# Tuning a minibinder against an Eremococcus coleocola protein

The target is a putative bacteriocin transport accessory protein from Eremococcus coleocola, possibly a single domain of it.

Target sequence: MSINEVEFMEIINKSFETVTANQAGEYLAADKEKPVFVGRPTCPYCRKFILKLKEIIDESNQEILFVNSENKADQGLAEFRDKYNIKTVPGFLVAKQGEVKVKCDSSMPIEEIKEFIG

Starting binder: MTVEELKELLERIVDEAENSKEAVEKAKKAGLSDKVIAVGFYEMEGDPEQREIARKVLESEGLEPPESYEEAREFLESLEYEDLWEELAREVQ

Folding the sequences together gives this model.
């Protein structure tokens, strides 16, 4: 099952907290364990991945930040992606015990995503 | 076919596949050339390893695709890249 770009952004606006790359970096550096989803509606892998994240959010009320990788107004985006080695979207990041874990793998099953979150 | 039709085909292949590697294999089984696959999968991103393979194919075609999406935005909007899509769509039956 797939969604289109409009449906993707509807999910983001309803269930995620959109932040800039700099804001996401501040959360991660402060070891605030809120996960970060880096993606864009024009990426079909992101459109598949968001459905897994939405299920987790709906099930557990998990808060997840979203950084829109195609937002040309987000001037910190390139530096943020370079810093955490986010070469492709979807990217998924969690700060835990002073370490930022990064996964660029849209095929993660929901159970693995939950373990990644901790 | 049109560029739009080719992009829709590639997106359907991604939707049906479990991961980027399987998507590439499905595209090959569908008869798409390495060049078509490289163009589509470089733009769609997904998996770093498969995207890097696609980037190398584009380099062999004489293009200079950057490694990351952020550096790639100007490349993806270039006339050379747009012309390549048009050429590829015309070649696919």
């Amino acid at each position: 099952m797939s969604i289109n770009e409009v449906e993707f952004m509807e999910i983001i606006n309803k269930s995620f907290e959109t932040v800039t790359a700099n804001q996401a970096g501040e959360y991660l550096a402060a070891d605030k364990e809120k996960p970060v989803f880096v993606g864009r509606p024009t990426c079909p892998y992101c459109r598949k991945f968001i459905l897994k994240l939405k299920e987790i959010i709906d099930e557990s009320n998990q808060e997840i930040l979203f950084v829109n990788s195609e937002n040309k107004a987000d001037q910190g985006l390139a530096e943020f992606r370079d810093k955490y080695n986010i070469k492709t979207v979807p990217g998924f990041l969690v700060a835990k015990q002073g370490e930022v874990k990064v996964k660029c793998d849209s095929s993660m099953p929901i159970e693995e995503i939950k373990e990644f979150i901790g | 076919m049109t560029v739009e039709e080719l992009k829709e085909l590639l997106e359907r292949i991604v939707d049906e596949a479990e991961n980027s590697k399987e998507a590439v294999e499905k595209a090959k089984k569908a008869g798409l050339s390495d060049k078509v696959i490289a163009v589509g999968f470089y733009e769609m991103e997904g998996d770093p390893e498969q995207r890097e393979i696609a980037r190398k194919v584009l380099e062999s075609e004489g293009l200079e695709p950057p490694e990351s999406y952020e550096e790639a935005r100007e490349f993806l909007e270039s006339l050379e890249y747009e012309d390549l899509w048009e050429e590829l769509a015309r070649e696919v039956q």

Every structure and binding outcome here comes from computation, not measurement.

## The binder's helices

Round 1. Would the binder's R73M variant bind more weakly than the starting design, or more strongly? Prediction: much more weakly.

R73, in helix 5, only grazes the target's E70, and with methionine there the binder has no reliable placement. Losing a positive charge near that glutamate may matter, but so faint a contact hardly explains the drop. The start remains the working design.

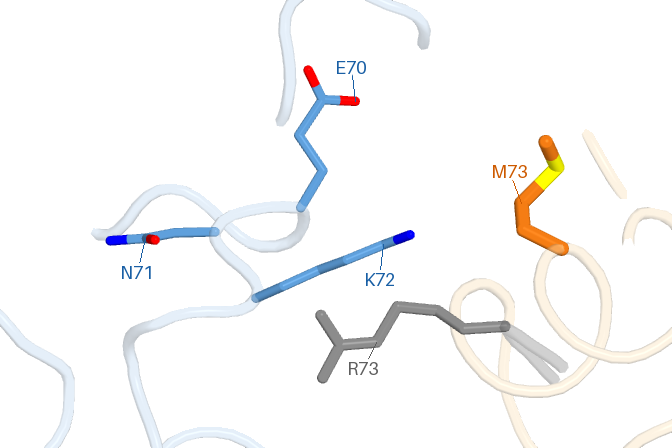
R73M laid onto the earlier design's pose near target E70, N71 and K72, with the old side chain gray, the new one orange and the target blue. Here and below, any dashes link polar atoms that lie close in one sampled model; the text follows the consensus of the predictions, so the two can differ.

Round 2. Do I13Y and I53A together strengthen the binder's hold? Prediction: yes, they strengthen it.

Neither position, in helices 1 and 4 respectively, keeps contact with the target before or after. Elsewhere, binder E77 loses its salt bridge to target K72. The contacts do not explain the gain, and neither mutation can be credited alone. Both enter the working design.

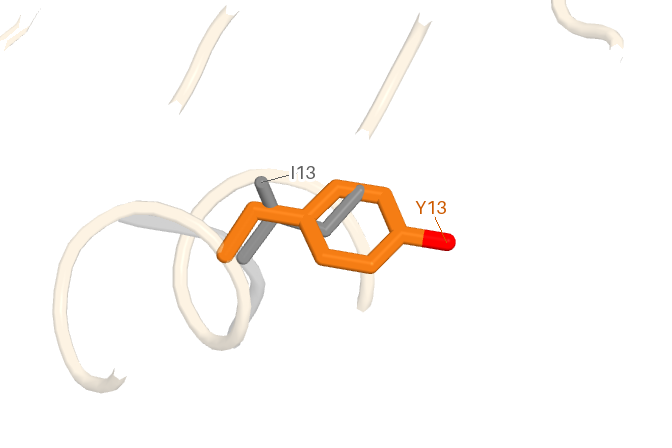
I13Y, with no target residue close enough to draw.

Round 3. Does pairing K26L with E43Y weaken or strengthen binding? Prediction: it weakens it greatly.

K26, in helix 2, has no lasting target contact, while E43, in helix 3, forms a salt bridge and a backbone hydrogen bond with target R40. The variant cannot be placed with confidence and is dropped. Tyrosine's lack of charge is a plausible cause, though K26L may contribute.

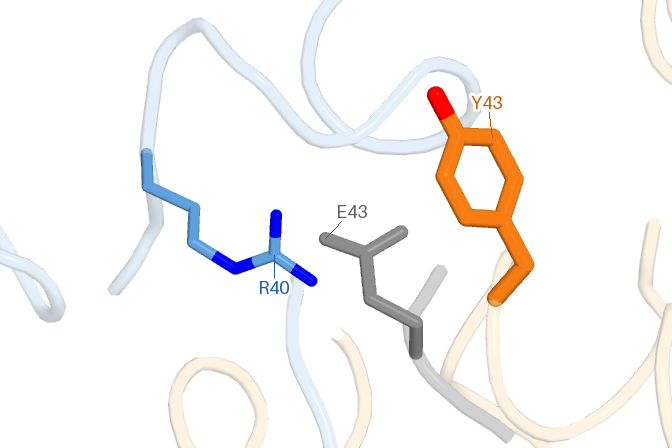
E43Y beside target R40.

Round 4. Is binding enhanced by E77K? Prediction: no, it is sharply diminished.

This helix 5 glutamate no longer holds any target residue, yet the lysine variant has no dependable bound position. The contacts offer no explanation, and E77 stays.

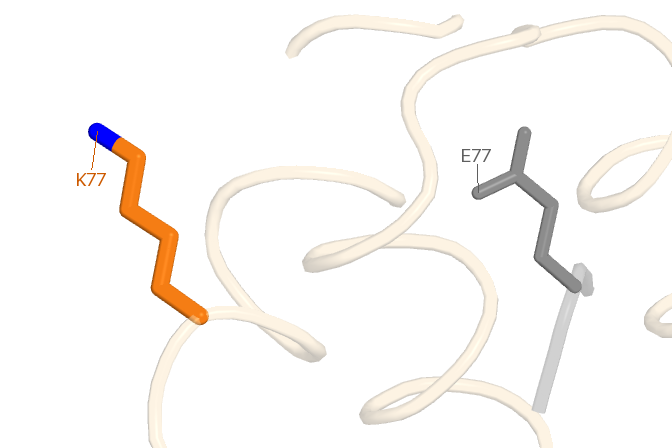
E77K laid onto the earlier design's pose, with no target residue near enough to show.

## The loops and their flanking residues

Round 5. Would E11H with E45Q make the binder better? Prediction: probably not; it looks far worse.

E11, in helix 1, rests against target P44 and pairs with R47. Loop residue E45 forms salt bridges with target R40 and R81, lies against T88 and V89, and hydrogen-bonds to the V89 backbone. The variant's placement is uncertain, and it is discarded. Both mutations remove a negative charge facing arginine, so either could be responsible.

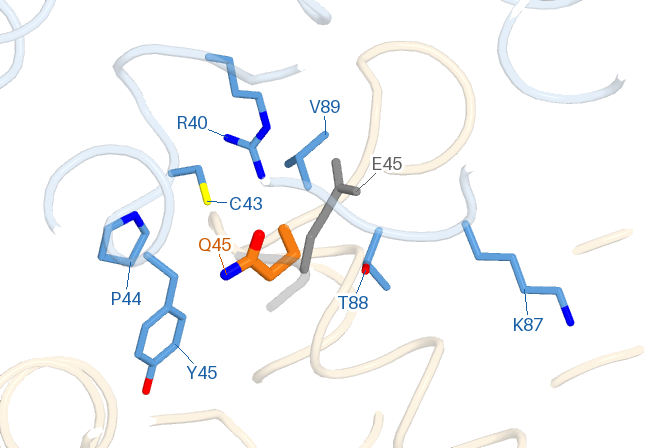
E45Q among target residues including R40, T88 and V89.

Round 6. Would the E45L variant bind more weakly than the working design, or more strongly? Prediction: far more weakly, most likely.

No convincing complex emerges. Leucine could offer a greasy surface to target T88 and V89, but it can neither pair with R40 and R81 nor accept a side-chain hydrogen bond. This single mutation suggests that the site needs glutamate's polar, charged tip, so E45 stays.

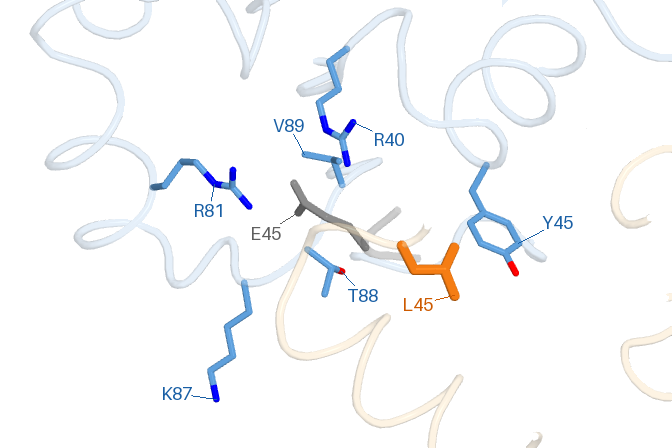
E45L near target R40, R81, T88 and V89.

Round 7. Do E18H and P48T strengthen the hold on the target? Prediction: no, binding gets much weaker.

Loop residue E18 just brushes target S107, and histidine keeps no contact there. P48, in helix 4, nestles against target K87, T88 and C104, whereas threonine only skims the last two. Losing the snug proline ring seems the likelier cause, although the pair cannot be separated. Neither is kept.

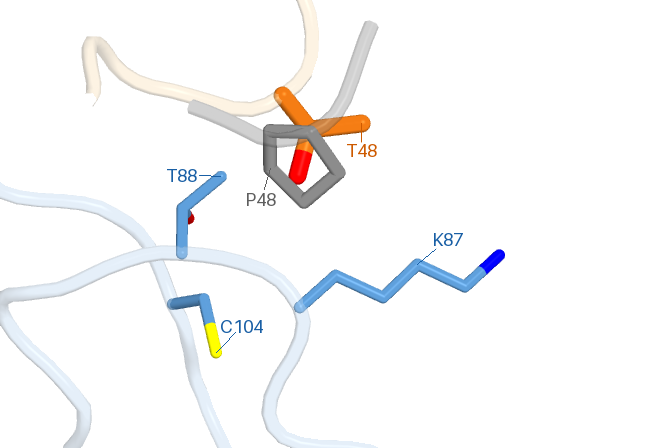
P48T facing target K87, T88 and C104.

Round 8. Does G46A weaken or strengthen binding? Prediction: it weakens it severely.

The backbone of this loop glycine hydrogen-bonds to target T88 and to the backbone of V89. With alanine, the binder finds no trustworthy placement. Glycine permits close approaches and unusual backbone angles, so even a methyl group may crowd the site or distort the loop. G46 remains.

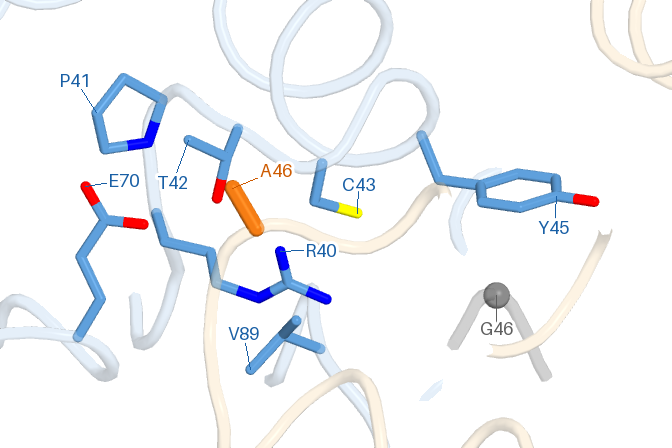
G46A laid onto the earlier design's pose, near target residues including R40, T42, C43 and V89.

Round 9. Is binding enhanced by A17D with D47N? Prediction: no, it is greatly diminished.

Both positions lie in loops. A17 hydrogen-bonds through its backbone to target K48, and D47 lightly meets target T88 and C104. The variant's bound position is unresolved, and these contacts do not reveal which mutation is at fault. Both are set aside.

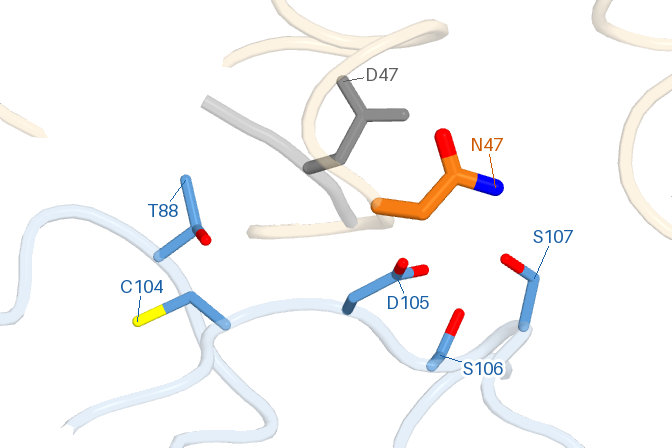
D47N beside target T88, C104 and D105.

Round 10. Would E43Q and M44I make the binder better? Prediction: probably not; it looks much worse.

In helix 3, E43 pairs with target R40 and M44 leans on target P44. Glutamine removes the charge, while isoleucine replaces a flexible chain with a branched one. Either could explain why the variant has no credible placement. The working design is unchanged.

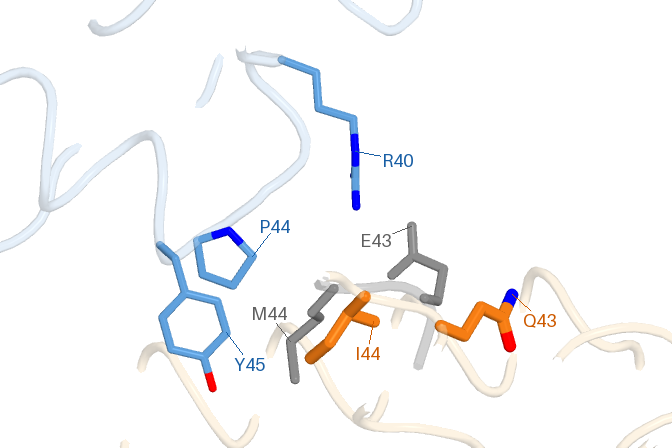
E43Q and M44I near target R40, P44 and Y45.

## Helix 5 and the R40 edge

Round 11. Would the F75L variant bind more weakly than the working design, or more strongly? Prediction: more strongly, most likely.

Neither phenylalanine nor leucine at this helix 5 position stays in touch with the target. The smaller side chain might alter the binder's internal packing, but the contacts leave the gain unexplained. F75L joins I13Y and I53A in the working design.

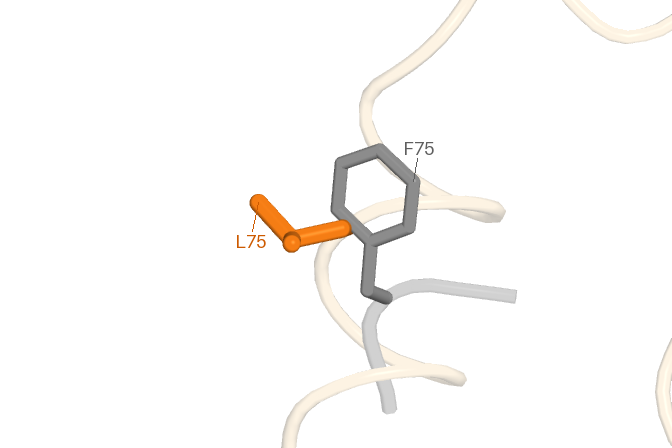
F75L, with no target residue within drawing range.

Round 12. Does E77K strengthen the binder's hold now that F75L is present? Prediction: no, binding stays roughly where it was.

Neither glutamate nor lysine holds a target residue, and the mutation is not adopted. It was very costly in round 4, so its predicted effect may depend on the surrounding sequence, or reflect variability in the modelling.

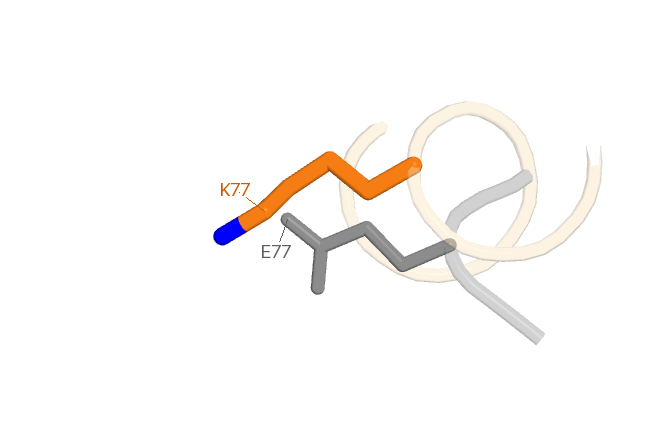
E77K, with no target residue close enough to appear.

Round 13. On this working design, does K26L with E43Y weaken or strengthen binding? Prediction: it weakens it heavily.

As in round 3, K26 has no target contact to lose, E43 gives up the charge that pairs with target R40, and the complex is poorly defined. The repeat strengthens the case against the pair without separating its members. Both are dropped.

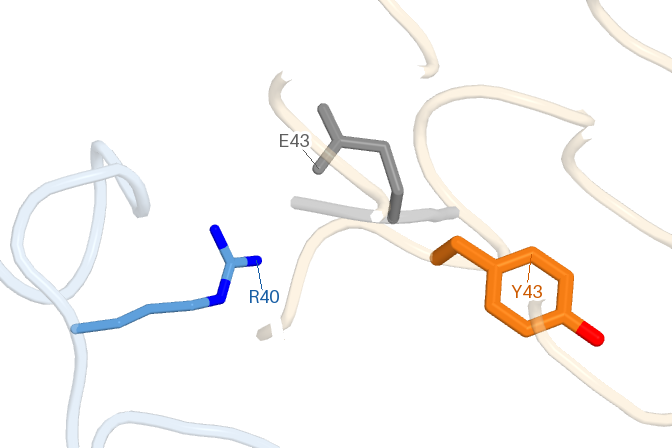
E43Y next to target R40.

## Around the target's P44, Y45 and T88

Round 14. Is binding enhanced by V14I? Prediction: no, it is diminished.

V14, in helix 1, sits against target P44 and Y45 while its backbone hydrogen-bonds to K48. Isoleucine keeps all of this, so no lost contact explains the decline. Its extra carbon may fit less comfortably against the two rings. Valine stays.

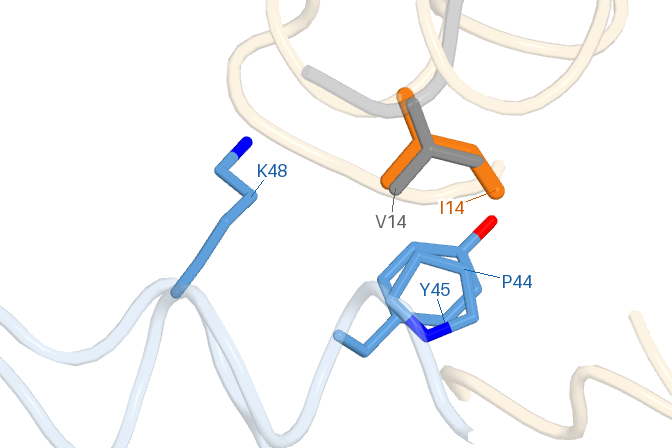
V14I against target P44, Y45 and K48.

Round 15. Would V14H make the binder better? Prediction: probably not; it looks far worse.

Histidine puts a larger, polar ring where valine meets target P44 and Y45, and the binder no longer settles reliably. Together with isoleucine, this suggests a patch suited to a compact hydrophobic group. V14H is not kept.

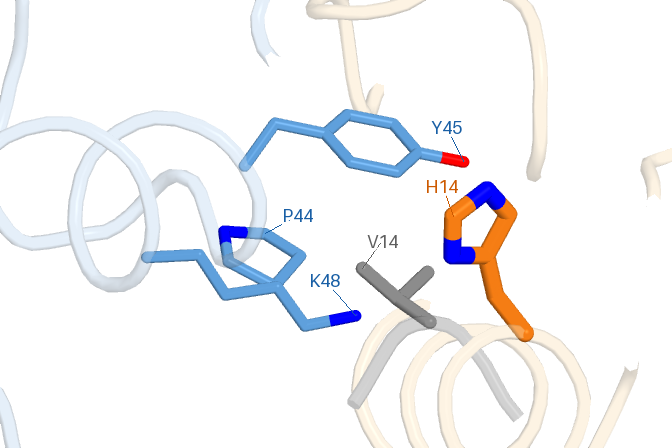
V14H by target P44, Y45 and K48.

Round 16. Would M44I alone bind more weakly than the working design, or more strongly? Prediction: much more weakly.

Isoleucine touches target P44 and Y45, as methionine now does, but its surroundings shift. Binder R51 gains a hydrogen bond to the target's K87 backbone, and binder Y69 meets R40. Meanwhile, binder E43 loses its salt bridge to R40, and binder P48 leaves K87. Branching near the backbone may nudge the interface out of register. M44 stays, and M44I might by itself account for round 10.

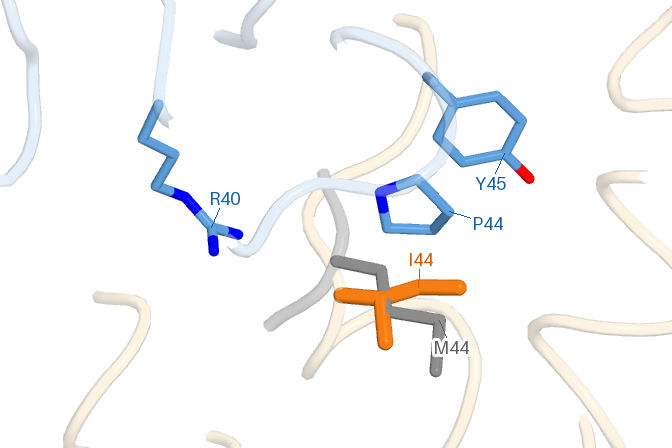
M44I near target R40, P44 and Y45.

Round 17. Do A17L and E43P strengthen the binder's hold? Prediction: no, binding gets far weaker.

Leucine loses A17's backbone hydrogen bond and barely reaches target K48. Proline keeps the backbone hydrogen bond to target R40 but cannot form the salt bridge, and binder E45 gains packing against R40. Either loss could drive the result, and both mutations are discarded.

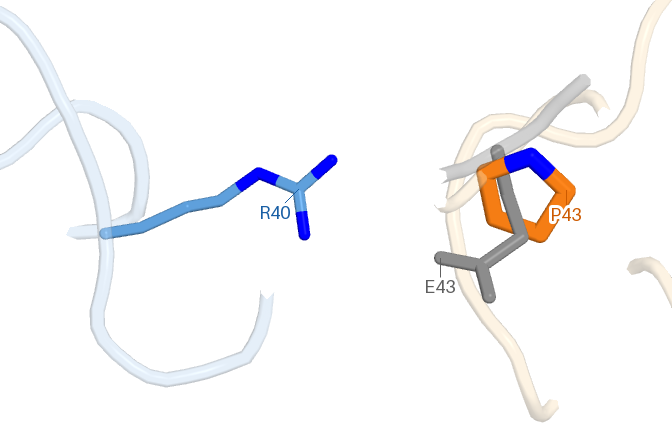
E43P alongside target R40.

Round 18. Does P48V weaken or strengthen binding? Prediction: it weakens it greatly.

Valine still meets target K87 and T88 but loses C104. Since threonine also fitted this patch less fully, proline's ring shape, or its stiffening of the backbone, probably matters more than greasiness alone. P48 is retained.

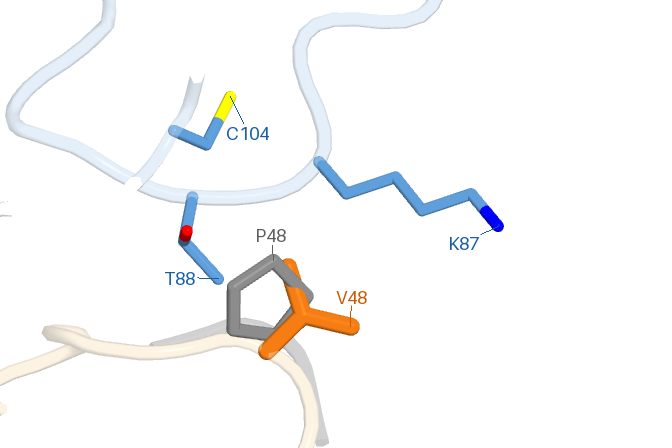
P48V opposite target K87, T88 and C104.

Round 19. Is binding enhanced by V14D with R51E? Prediction: no, it is drastically diminished.

Aspartate brings a charge to the hydrophobic contact with target P44 and Y45. Glutamate shortens and reverses the charge of R51, which lies against target T88 from helix 4. The variant has no secure placement and is dropped. V14D fits that position's apparent preference for valine, but R51E may contribute too.

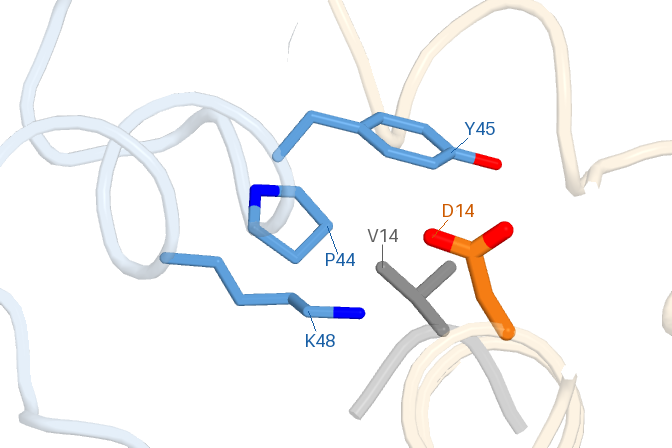
V14D laid onto the earlier design's pose, near target P44, Y45 and K48.

## The whole interface

The best design is the one from round 11, carrying I13Y, I53A and F75L. It is predicted to bind far better than the start, with a confidently modelled interface.

Final binder: MTVEELKELLERYVDEAENSKEAVEKAKKAGLSDKVIAVGFYEMEGDPEQREAARKVLESEGLEPPESYEEARELLESLEYEDLWEELAREVQ

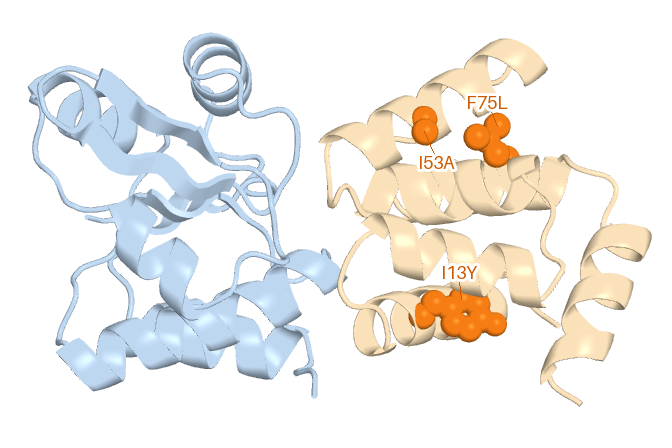
The final complex, with the target pale blue, the binder pale orange and the side chains that differ from the start as orange spheres.

The predictions favor a binder that meets this target's arginines with acidic side chains. E45 pairs with target R40 and R81 and has the most direct support. E43 pairs with R40 and E11 with R47, though each was changed only alongside another mutation.

They also favor close shape matching. Target P44 and Y45 suit a compact valine at binder position 14 and a flexible methionine at 44, with binder S20 hydrogen-bonding to Y45. Glycine at binder position 46 lets the backbone bond to target T88 and V89. Proline at 48 fits target K87, T88 and C104, with binder R51 also against T88. The backbones of binder V14 and A17 hold target K48.

The changes to avoid, by these predictions, are stripping the acidic charges, adding bulk or polarity at binder position 14, branching at 44, adding a side chain at 46 and replacing P48 or R73. The modelled gains all come from positions with no lasting target contact, so the favored course is to preserve the contact residues and explore the scaffold behind them.